A protein surface that mixes aromatic rings with charged side chains and exposed backbone poses a chemical problem: a binder must cover the oily parts while supplying hydrogen bonds to the polar groups it shields from water. The target here, a ToxN/AbiQ family toxin from a type III toxin-antitoxin system of Lactobacillaceae, presented such a surface. All structures and binding outcomes described were computed, and none came from an assay.

Target sequence: MNEQLKLYNINPSYVDQLHNLDYRVEKHHGKHSKPYLGIILKINNIHYFVPLSSPQPKHKHMYESLTFVKITNRSQLLSVLNINNMIPVPIDFYHKIDINKISDLKYRDLLNAEQIACRKKARRIIKNAKLIHKFICYEPERHKNINKFCCDFNKLEKYCRKISKEN

Starting minibinder, 64 residues: GIDFDKLTPEEQKALLKLGSMENKAQSNGDTEKMDAQLGTMYDKAKAVAKKFGLDLKDILKFIQ

Here is the predicted structure of the unmutated complex.
């Protein structure tokens, strides 16, 4: 079963605990549970999840970059990915969103469009996630400043492994 | 967190400039140049935080 590039919800208490460890981990305060894009990093075979954030006016003029990806349908900006804010999650703490069973039709259509748009940029998203992870976890002496703009993947993975052992 | 609409025009301009610098630095294909430019941007973000009495962590989250 292909679990990559699908949309997930993540256990809110787990996300809160990661936020307590690293302020860069996003917290969600919205009507619907926050969707995440699921990816698997082959270097560590870890399931990482990239939050989909609602677009803001400032995003209109930003360039896509190593960490920043725009999720568009035609010319409409649906959401943004800040890949630098991706988080590792143990297997029992994420749950695939069954988009077809969502009763709010506008929200269902949005998630469908976002998933399709994410898949069109799959190679860029996965490549960038692997590079960011490598810079932080394996090449920190060569990339001393990017860590100030990314989650502390080593600390978060340590907590993720702890939770995996306790379950 | 930062409530952008409640900031002064000067504060708003400074934060938007930091975001543009961060975004432009990360668009650089040369990873060593990108990292150096991120260092310069980080130093400027610290200066903005001090000048306007803003929390550096809030600035860094906002400009992404």
């Amino acid at each position: 079963m292909n679990e990559q590039l699908k949309l997930y919800n993540i256990n809110p208490s787990y996300v809160d605990q990661l936020h307590n460890l690293d302020y860069r981990v996003e917290k969600h305060h919205g009507k619907h549970s926050k969707p995440y894009l699921g990816i698997i990093l082959k270097i560590n075979n870890i399931h990482y999840f990239v939050p989909l954030s609602s677009p803001q006016p400032k995003h209109k003029h930003m360039y896509e970059s190593l960490t920043f990806v725009k999720i568009t349908n035609r010319s409409q900006l649906l959401s943004v990915l800040n890949i630098n804010n991706m988080i590792p999650v143990p297997i029992d703490f994420y749950h695939k969103i069954d988009i077809n069973k969502i009763s709010d039709l506008k929200y269902r259509d949005l998630l469908n469009a976002e998933q399709i748009a994410c898949r069109k940029k799959a190679r860029r998203i996965i490549k960038n996630a692997k590079l960011i992870h490598k810079f932080i976890c394996y090449e920190p002496e060569r990339h001393k400043n990017i860590n100030k703009f990314c989650c502390d993947f080593n600390k978060l993975e340590k907590y993720c492994r702890k939770i995996s052992k306790e379950n | 967190g930062i409530d952008f609409d409640k900031l002064t025009p000067e504060e708003q301009k400074a934060l938007l400039k930091l975001g543009s610098m961060e975004n432009k630095a990360q668009s650089n294909g040369d990873t060593e140049k990108m990292d150096a430019q991120l260092g310069t941007m980080y130093d400027k973000a610290k200066a903005v935080a001090k000048k306007f009495g803003l929390d550096l962590k809030d600035i860094l989250k906002f400009i992404q």

Each design was made from the best design so far, initially the starting sequence, and compared with it. Replacements were carried forward only where stated. Residues belong to the binder unless identified as the target's.

The first design changed Asp35 to Trp in helix 2. The aspartate had hydrogen bonded to the backbone of target Lys144, Asn145 and Ile146. The replacement yielded a binder predicted to grip far less firmly, and no reliable bound structure emerged. A bulky indole probably could not substitute for a small polar group nestled against backbone.

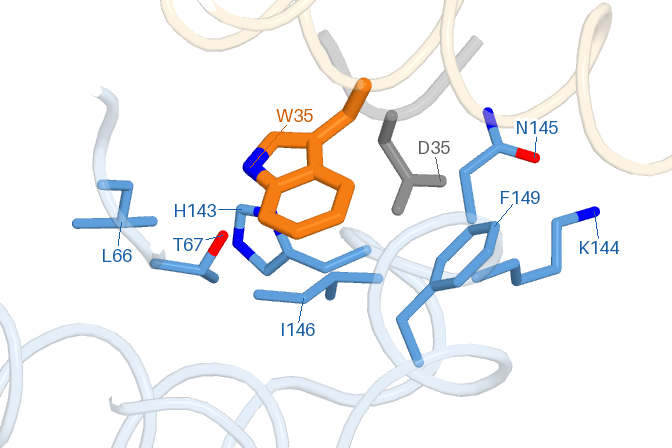
Asp35 to Trp near target His143, Lys144, Asn145 and Ile146, with the old side chain gray, the new one orange and target residues blue. Here and below, any dashes link polar atoms that lie close in one sampled model; a bond that most other predictions lack is treated as absent in the text.

In helix 3, Phe62 to Asn altered a residue whose backbone hydrogen bonded to target Lys58. The computed consequence for complex formation was negligible. Asparagine kept that bond, which presumably needed no particular side chain.

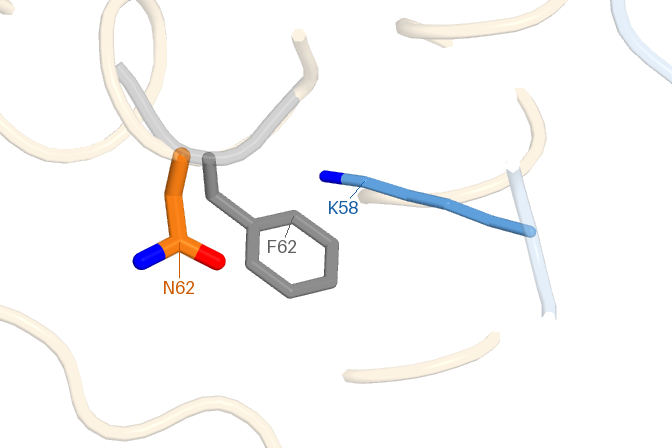
Phe62 to Asn beside target Lys58.

Asp35 to Pro was paired with Lys61 to Met. The aspartate had held the backbone around target Asn145, while the lysine, in helix 3, had rested on target Tyr23 and bonded to its backbone. Against the best design so far, the pair was predicted to make a far poorer binder. The complex could not be modelled with confidence. Proline lacks a polar side chain and can distort a helix, making it the likelier culprit, although neither replacement was tested alone.

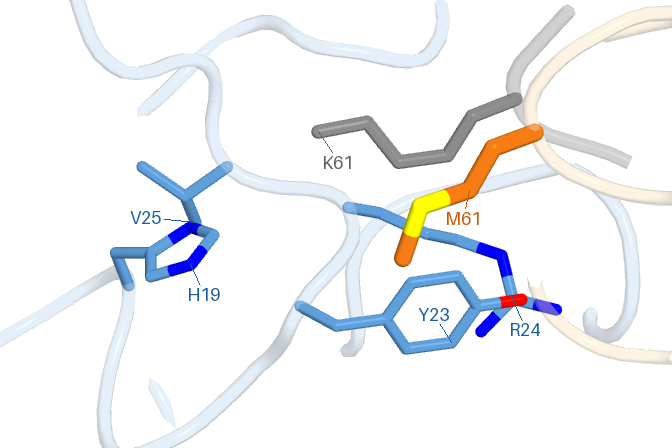
Lys61 to Met near target Tyr23 and Arg24, with the variant laid onto the earlier design's pose.

Another design combined Lys57 to Leu in helix 3 with Gln64 to Met at the C-terminus. The lysine had lain against target Tyr23, and the glutamine had hydrogen bonded to target Lys58, Asn84 and Asn85. The modelled grip weakened. Leu57 only grazed target Tyr23 and Arg24, and Met64 exchanged the hydrogen bonds for contact with target Phe149. Either loss could have contributed.

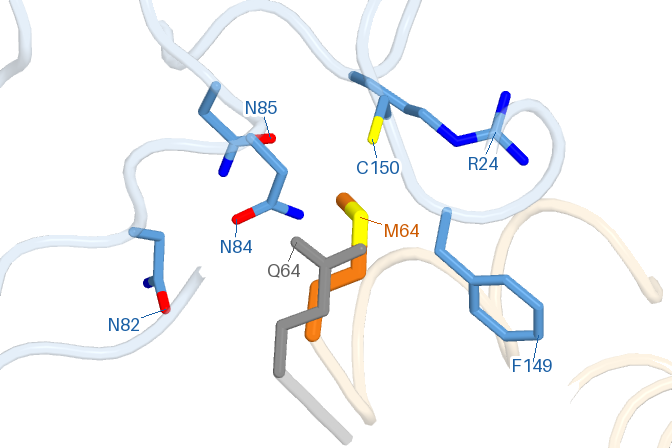
Gln64 to Met among target Asn84, Asn85 and Phe149.

In helix 2, Glu32 to Tyr accompanied Asp35 to Trp. The glutamate had formed a salt bridge with target Arg142, next to the backbone held by the aspartate. The predicted effect on complex formation was a large loss, and the binder's placement became uncertain. Since Trp35 alone had fared similarly, this revealed little about Tyr32.

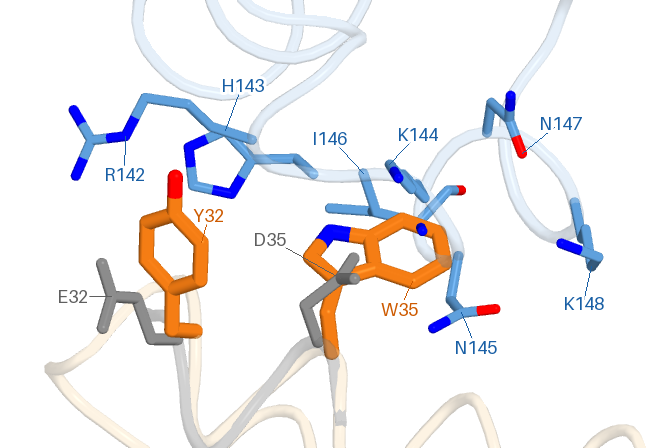
Glu32 to Tyr and Asp35 to Trp along target Arg142 through Lys148, with the variant laid onto the earlier design's pose.

Asn23 to Phe changed a helix 1 residue that had touched target Met62 and Tyr63 and hydrogen bonded to the latter's backbone. This was predicted to leave a poorer binder than the best design so far. The ring lay against target Ser65 instead, and nearby Gln26 lost hydrogen bonds to target Leu66 and Thr67. Removing the amide apparently unsettled this part of the helix on the target.

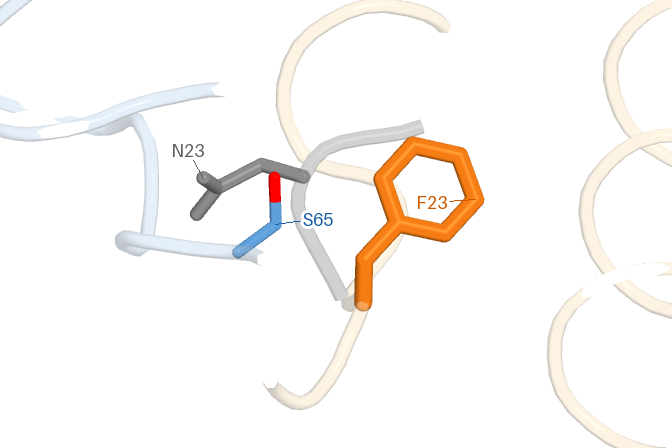
Asn23 to Phe beside target Ser65, with the old binder laid onto the new pose.

Asn23 to His put a polar ring where the amide had bonded to the backbone of target Tyr63. The resulting binder was expected to hold less firmly. Histidine touched target Met62 and Phe68 but did not reproduce that bond. Both ring replacements thus suggested that asparagine's size and hydrogen bonding geometry suited this target loop.

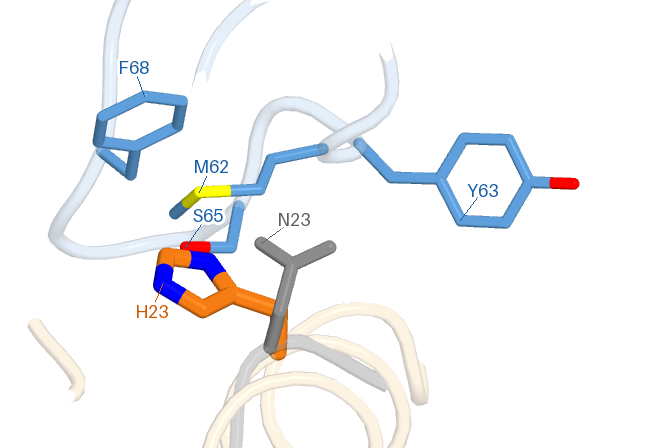
Asn23 to His near target Met62, Tyr63 and Phe68.

Gln26 to Asn in helix 1 came with Tyr42 to Leu in helix 2. The glutamine had hydrogen bonded to target Leu66 and Thr67, and the tyrosine had covered target Lys148 and Phe149. Computed complex formation was about the same. The shorter amide still bonded to both partners, while leucine kept the tyrosine's neighbors and added target Asn145. Each seemed to preserve the essential chemistry.

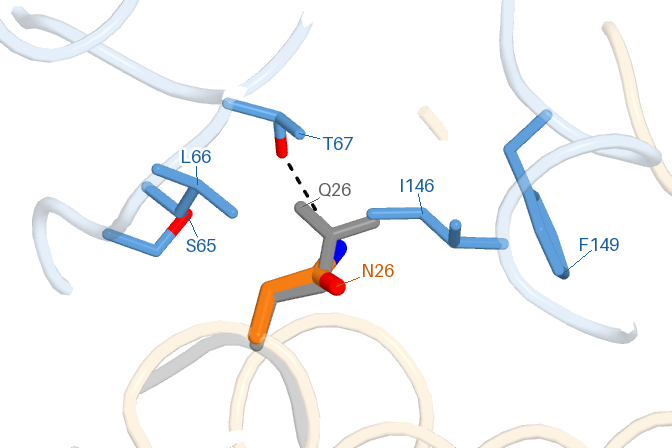
Gln26 to Asn near target Ser65, Leu66 and Thr67.

Tyr42 to Leu was also combined with Lys57 to Gly, altering the side chains that met target Lys148 and Phe149 in one place and target Tyr23 in another. The binder was predicted to be essentially unchanged in strength. Leucine again filled in for tyrosine, but glycine scarcely reached target Tyr23, and Lys61 stopped packing against it. Close packing on that ring appeared dispensable in this combination.

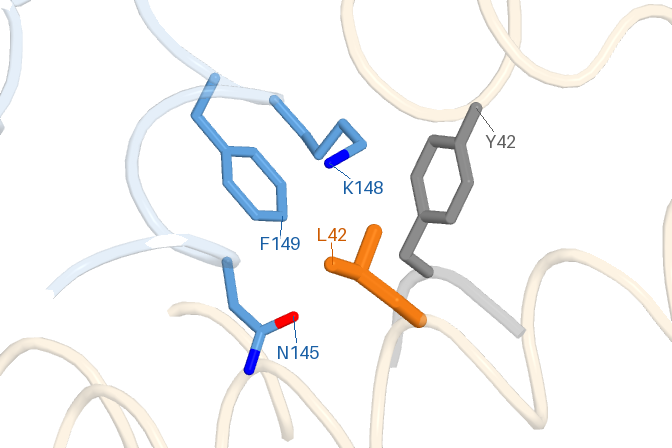
Tyr42 to Leu near target Asn145, Lys148 and Phe149.

Met41 to Val shortened a helix 2 side chain that had rested on target Phe149. It yielded a binder predicted to grip far more firmly, and Val41 was carried forward in the new best design so far. Valine touched the same ring, while Gln64 gained a hydrogen bond to target Arg24 and Gln26 lost one to target Thr67. These contacts hardly explained so large a gain, but the compact side chain may have let the helices settle better around the ring.

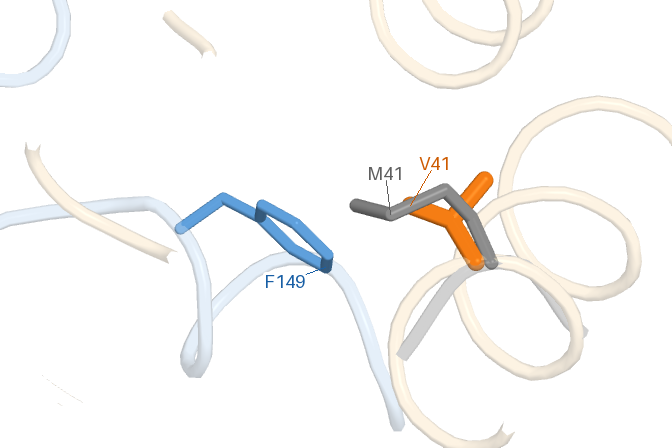
Met41 to Val beside target Phe149.

Val41 to Phe then enlarged the side chain facing target Phe149. The modelled consequence for complex formation was a large loss. Phe41 still touched the ring, but Glu22 no longer did, and Gln26 lost its backbone bond to target Leu66. With valine favored over both larger residues, space here was probably limited.

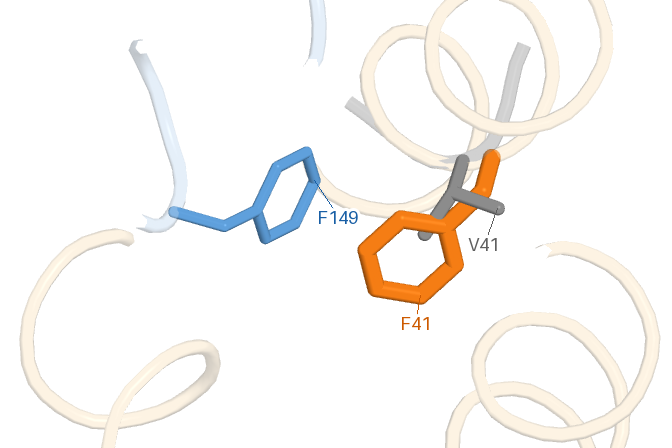
Val41 to Phe beside target Phe149.

Lys57 to Val placed a branched side chain where lysine had leaned on target Tyr23. Against the best design so far, the prediction was a poorer binder. Valine kept that contact, while Gln64 shifted a hydrogen bond from target Arg24 to the backbone of target Phe149. The contacts gave no clear explanation, particularly as glycine had been tolerated here in an earlier combination.

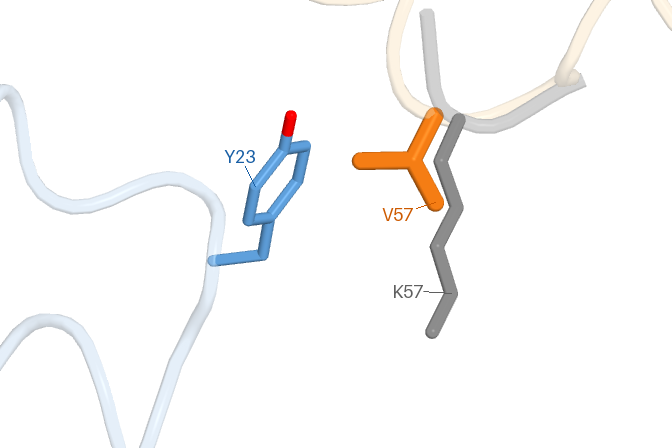
Lys57 to Val beside target Tyr23.

Asp35 to Asn removed the charge from the group bonded to the backbone of target Lys144 through Ile146. This binder was computed to hold about as firmly. Asparagine retained bonds to the backbone of target Asn145 and Ile146, suggesting that small size and hydrogen bonding mattered more than charge. Gln64 lost its bond to target Arg24 without evident cost.

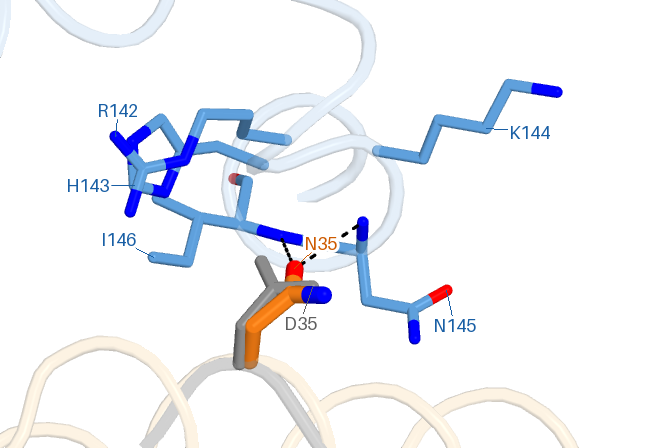
Asp35 to Asn along target Arg142 through Ile146.

Leu60 to Gln introduced an amide where helix 3 had pressed against target Phe149. The predicted result for complex formation was a loss. Glutamine gave up that packing and hydrogen bonded to target Tyr23 and the backbone of target Lys148, while Lys61 lost its bond to target Tyr23. The new polar contacts probably did not repay the loss of hydrophobic cover.

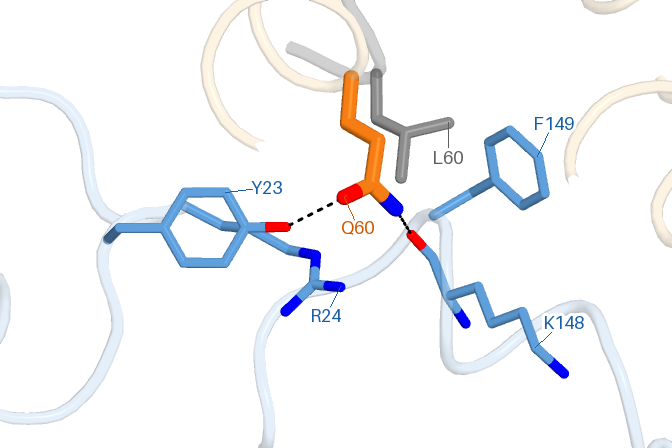
Leu60 to Gln among target Tyr23, Lys148 and Phe149.

Tyr42 to Asp was joined with Phe62 to Gln. The tyrosine had lain across target Lys148 and Phe149, and the phenylalanine's backbone had bonded to target Lys58. Together they were predicted to leave a far poorer binder, with no trustworthy bound arrangement. Earlier tolerance of Asn62 pointed toward Asp42, a charge beside an aromatic surface, though the pairing left this unproven.

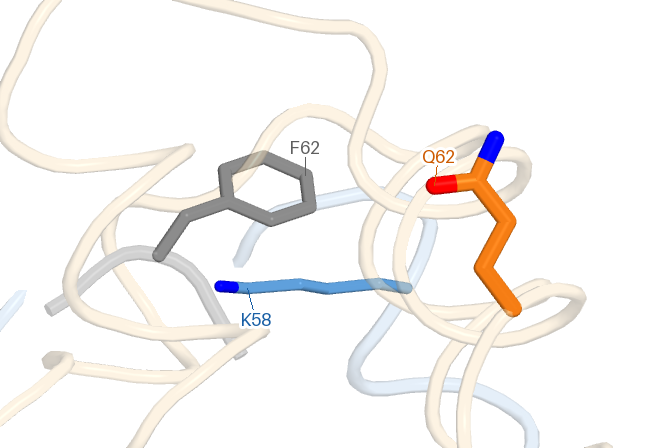
Phe62 to Gln beside target Lys58, with the variant laid onto the earlier design's pose.

Glu22 to Tyr in helix 1 was joined with Thr31 to Ser in helix 2. The glutamate had touched target Phe149, and the threonine target Phe135 and His143. The predicted grip became firmer, and both replacements were carried forward in the new best design so far. Tyr22 lay against target Phe149, while Ser31 stayed on target Phe135 and hydrogen bonded to target His143. Hydrogen bonds also rearranged at Gln26 and Gln64. Aromatic packing or the serine's bond might have helped, but their contributions were not separated.

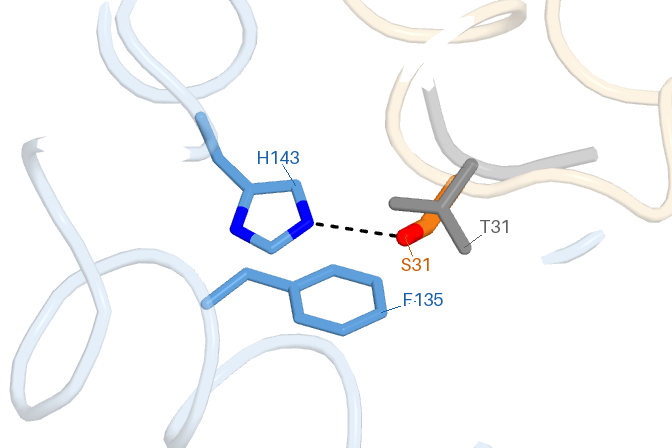
Thr31 to Ser near target Phe135 and His143.

Phe62 to Trp enlarged the residue whose backbone bonded to target Lys58. It made no appreciable difference to computed complex formation. Tryptophan kept the bond and also leaned on that lysine. As with asparagine here, side chain identity seemed to matter little.

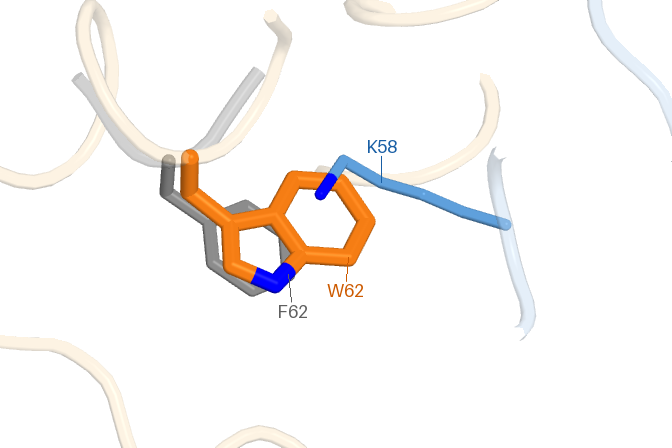
Phe62 to Trp beside target Lys58.

Tyr22 to Ala removed a ring that had met target Phe149. Against the best design so far, the binder was predicted to be about equally good. Alanine made no persistent target contact, while Gln26 regained its backbone bond to target Leu66. The tyrosine therefore seemed dispensable, hinting that the earlier gain came from Ser31 or from removing Glu22.

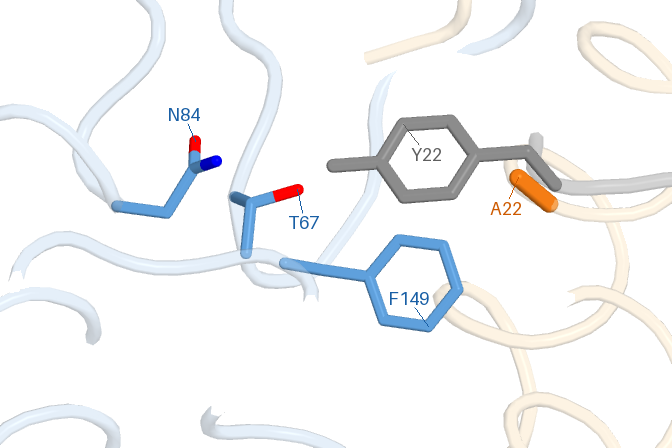
Tyr22 to Ala near target Thr67, Asn84 and Phe149.

Gly19 to Ala added a methyl group at a helix 1 position with no lasting target contact. The resulting binder was expected to grip about as firmly. Alanine merely brushed target Lys58, probably too lightly to matter.

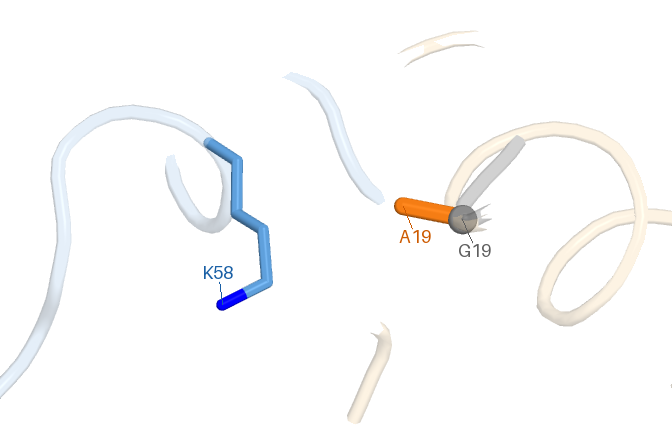
Gly19 to Ala near target Lys58.

The best design overall carried Glu22 to Tyr, Thr31 to Ser and Met41 to Val. It was predicted to bind far better than the starting design, and its interface was modelled with confidence.

Final sequence: GIDFDKLTPEEQKALLKLGSMYNKAQSNGDSEKMDAQLGTVYDKAKAVAKKFGLDLKDILKFIQ

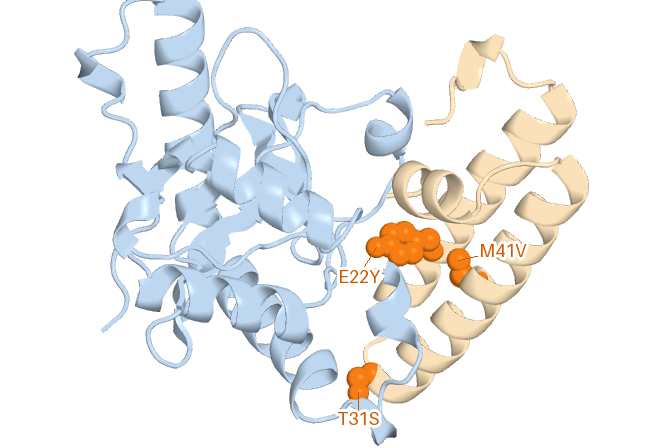
The whole final complex, with the target pale blue, the binder pale orange and the side chains that differ from the start as orange spheres.

The predictions favored a binder that surrounded target Phe149 with well-fitted nonpolar groups: compact valine at position 41, leucine at 60, and tyrosine or leucine at 42, alongside the unvaried Leu38. They also favored small hydrogen bonding side chains against the target's backbone, with aspartate or asparagine at 35 and asparagine at 23. Serine at 31, paired with tyrosine or alanine at 22, was preferred to the starting pair. Either amide appeared to serve at 26, and positions 19 and 62 tolerated the single replacements tried. The predictions disfavored bulk at 35 or 41, rings at 23, valine at 57 and glutamine at 60. Less certainly, because they appeared only in pairs, proline at 35, aspartate at 42 and methionine at 64 were also choices to avoid.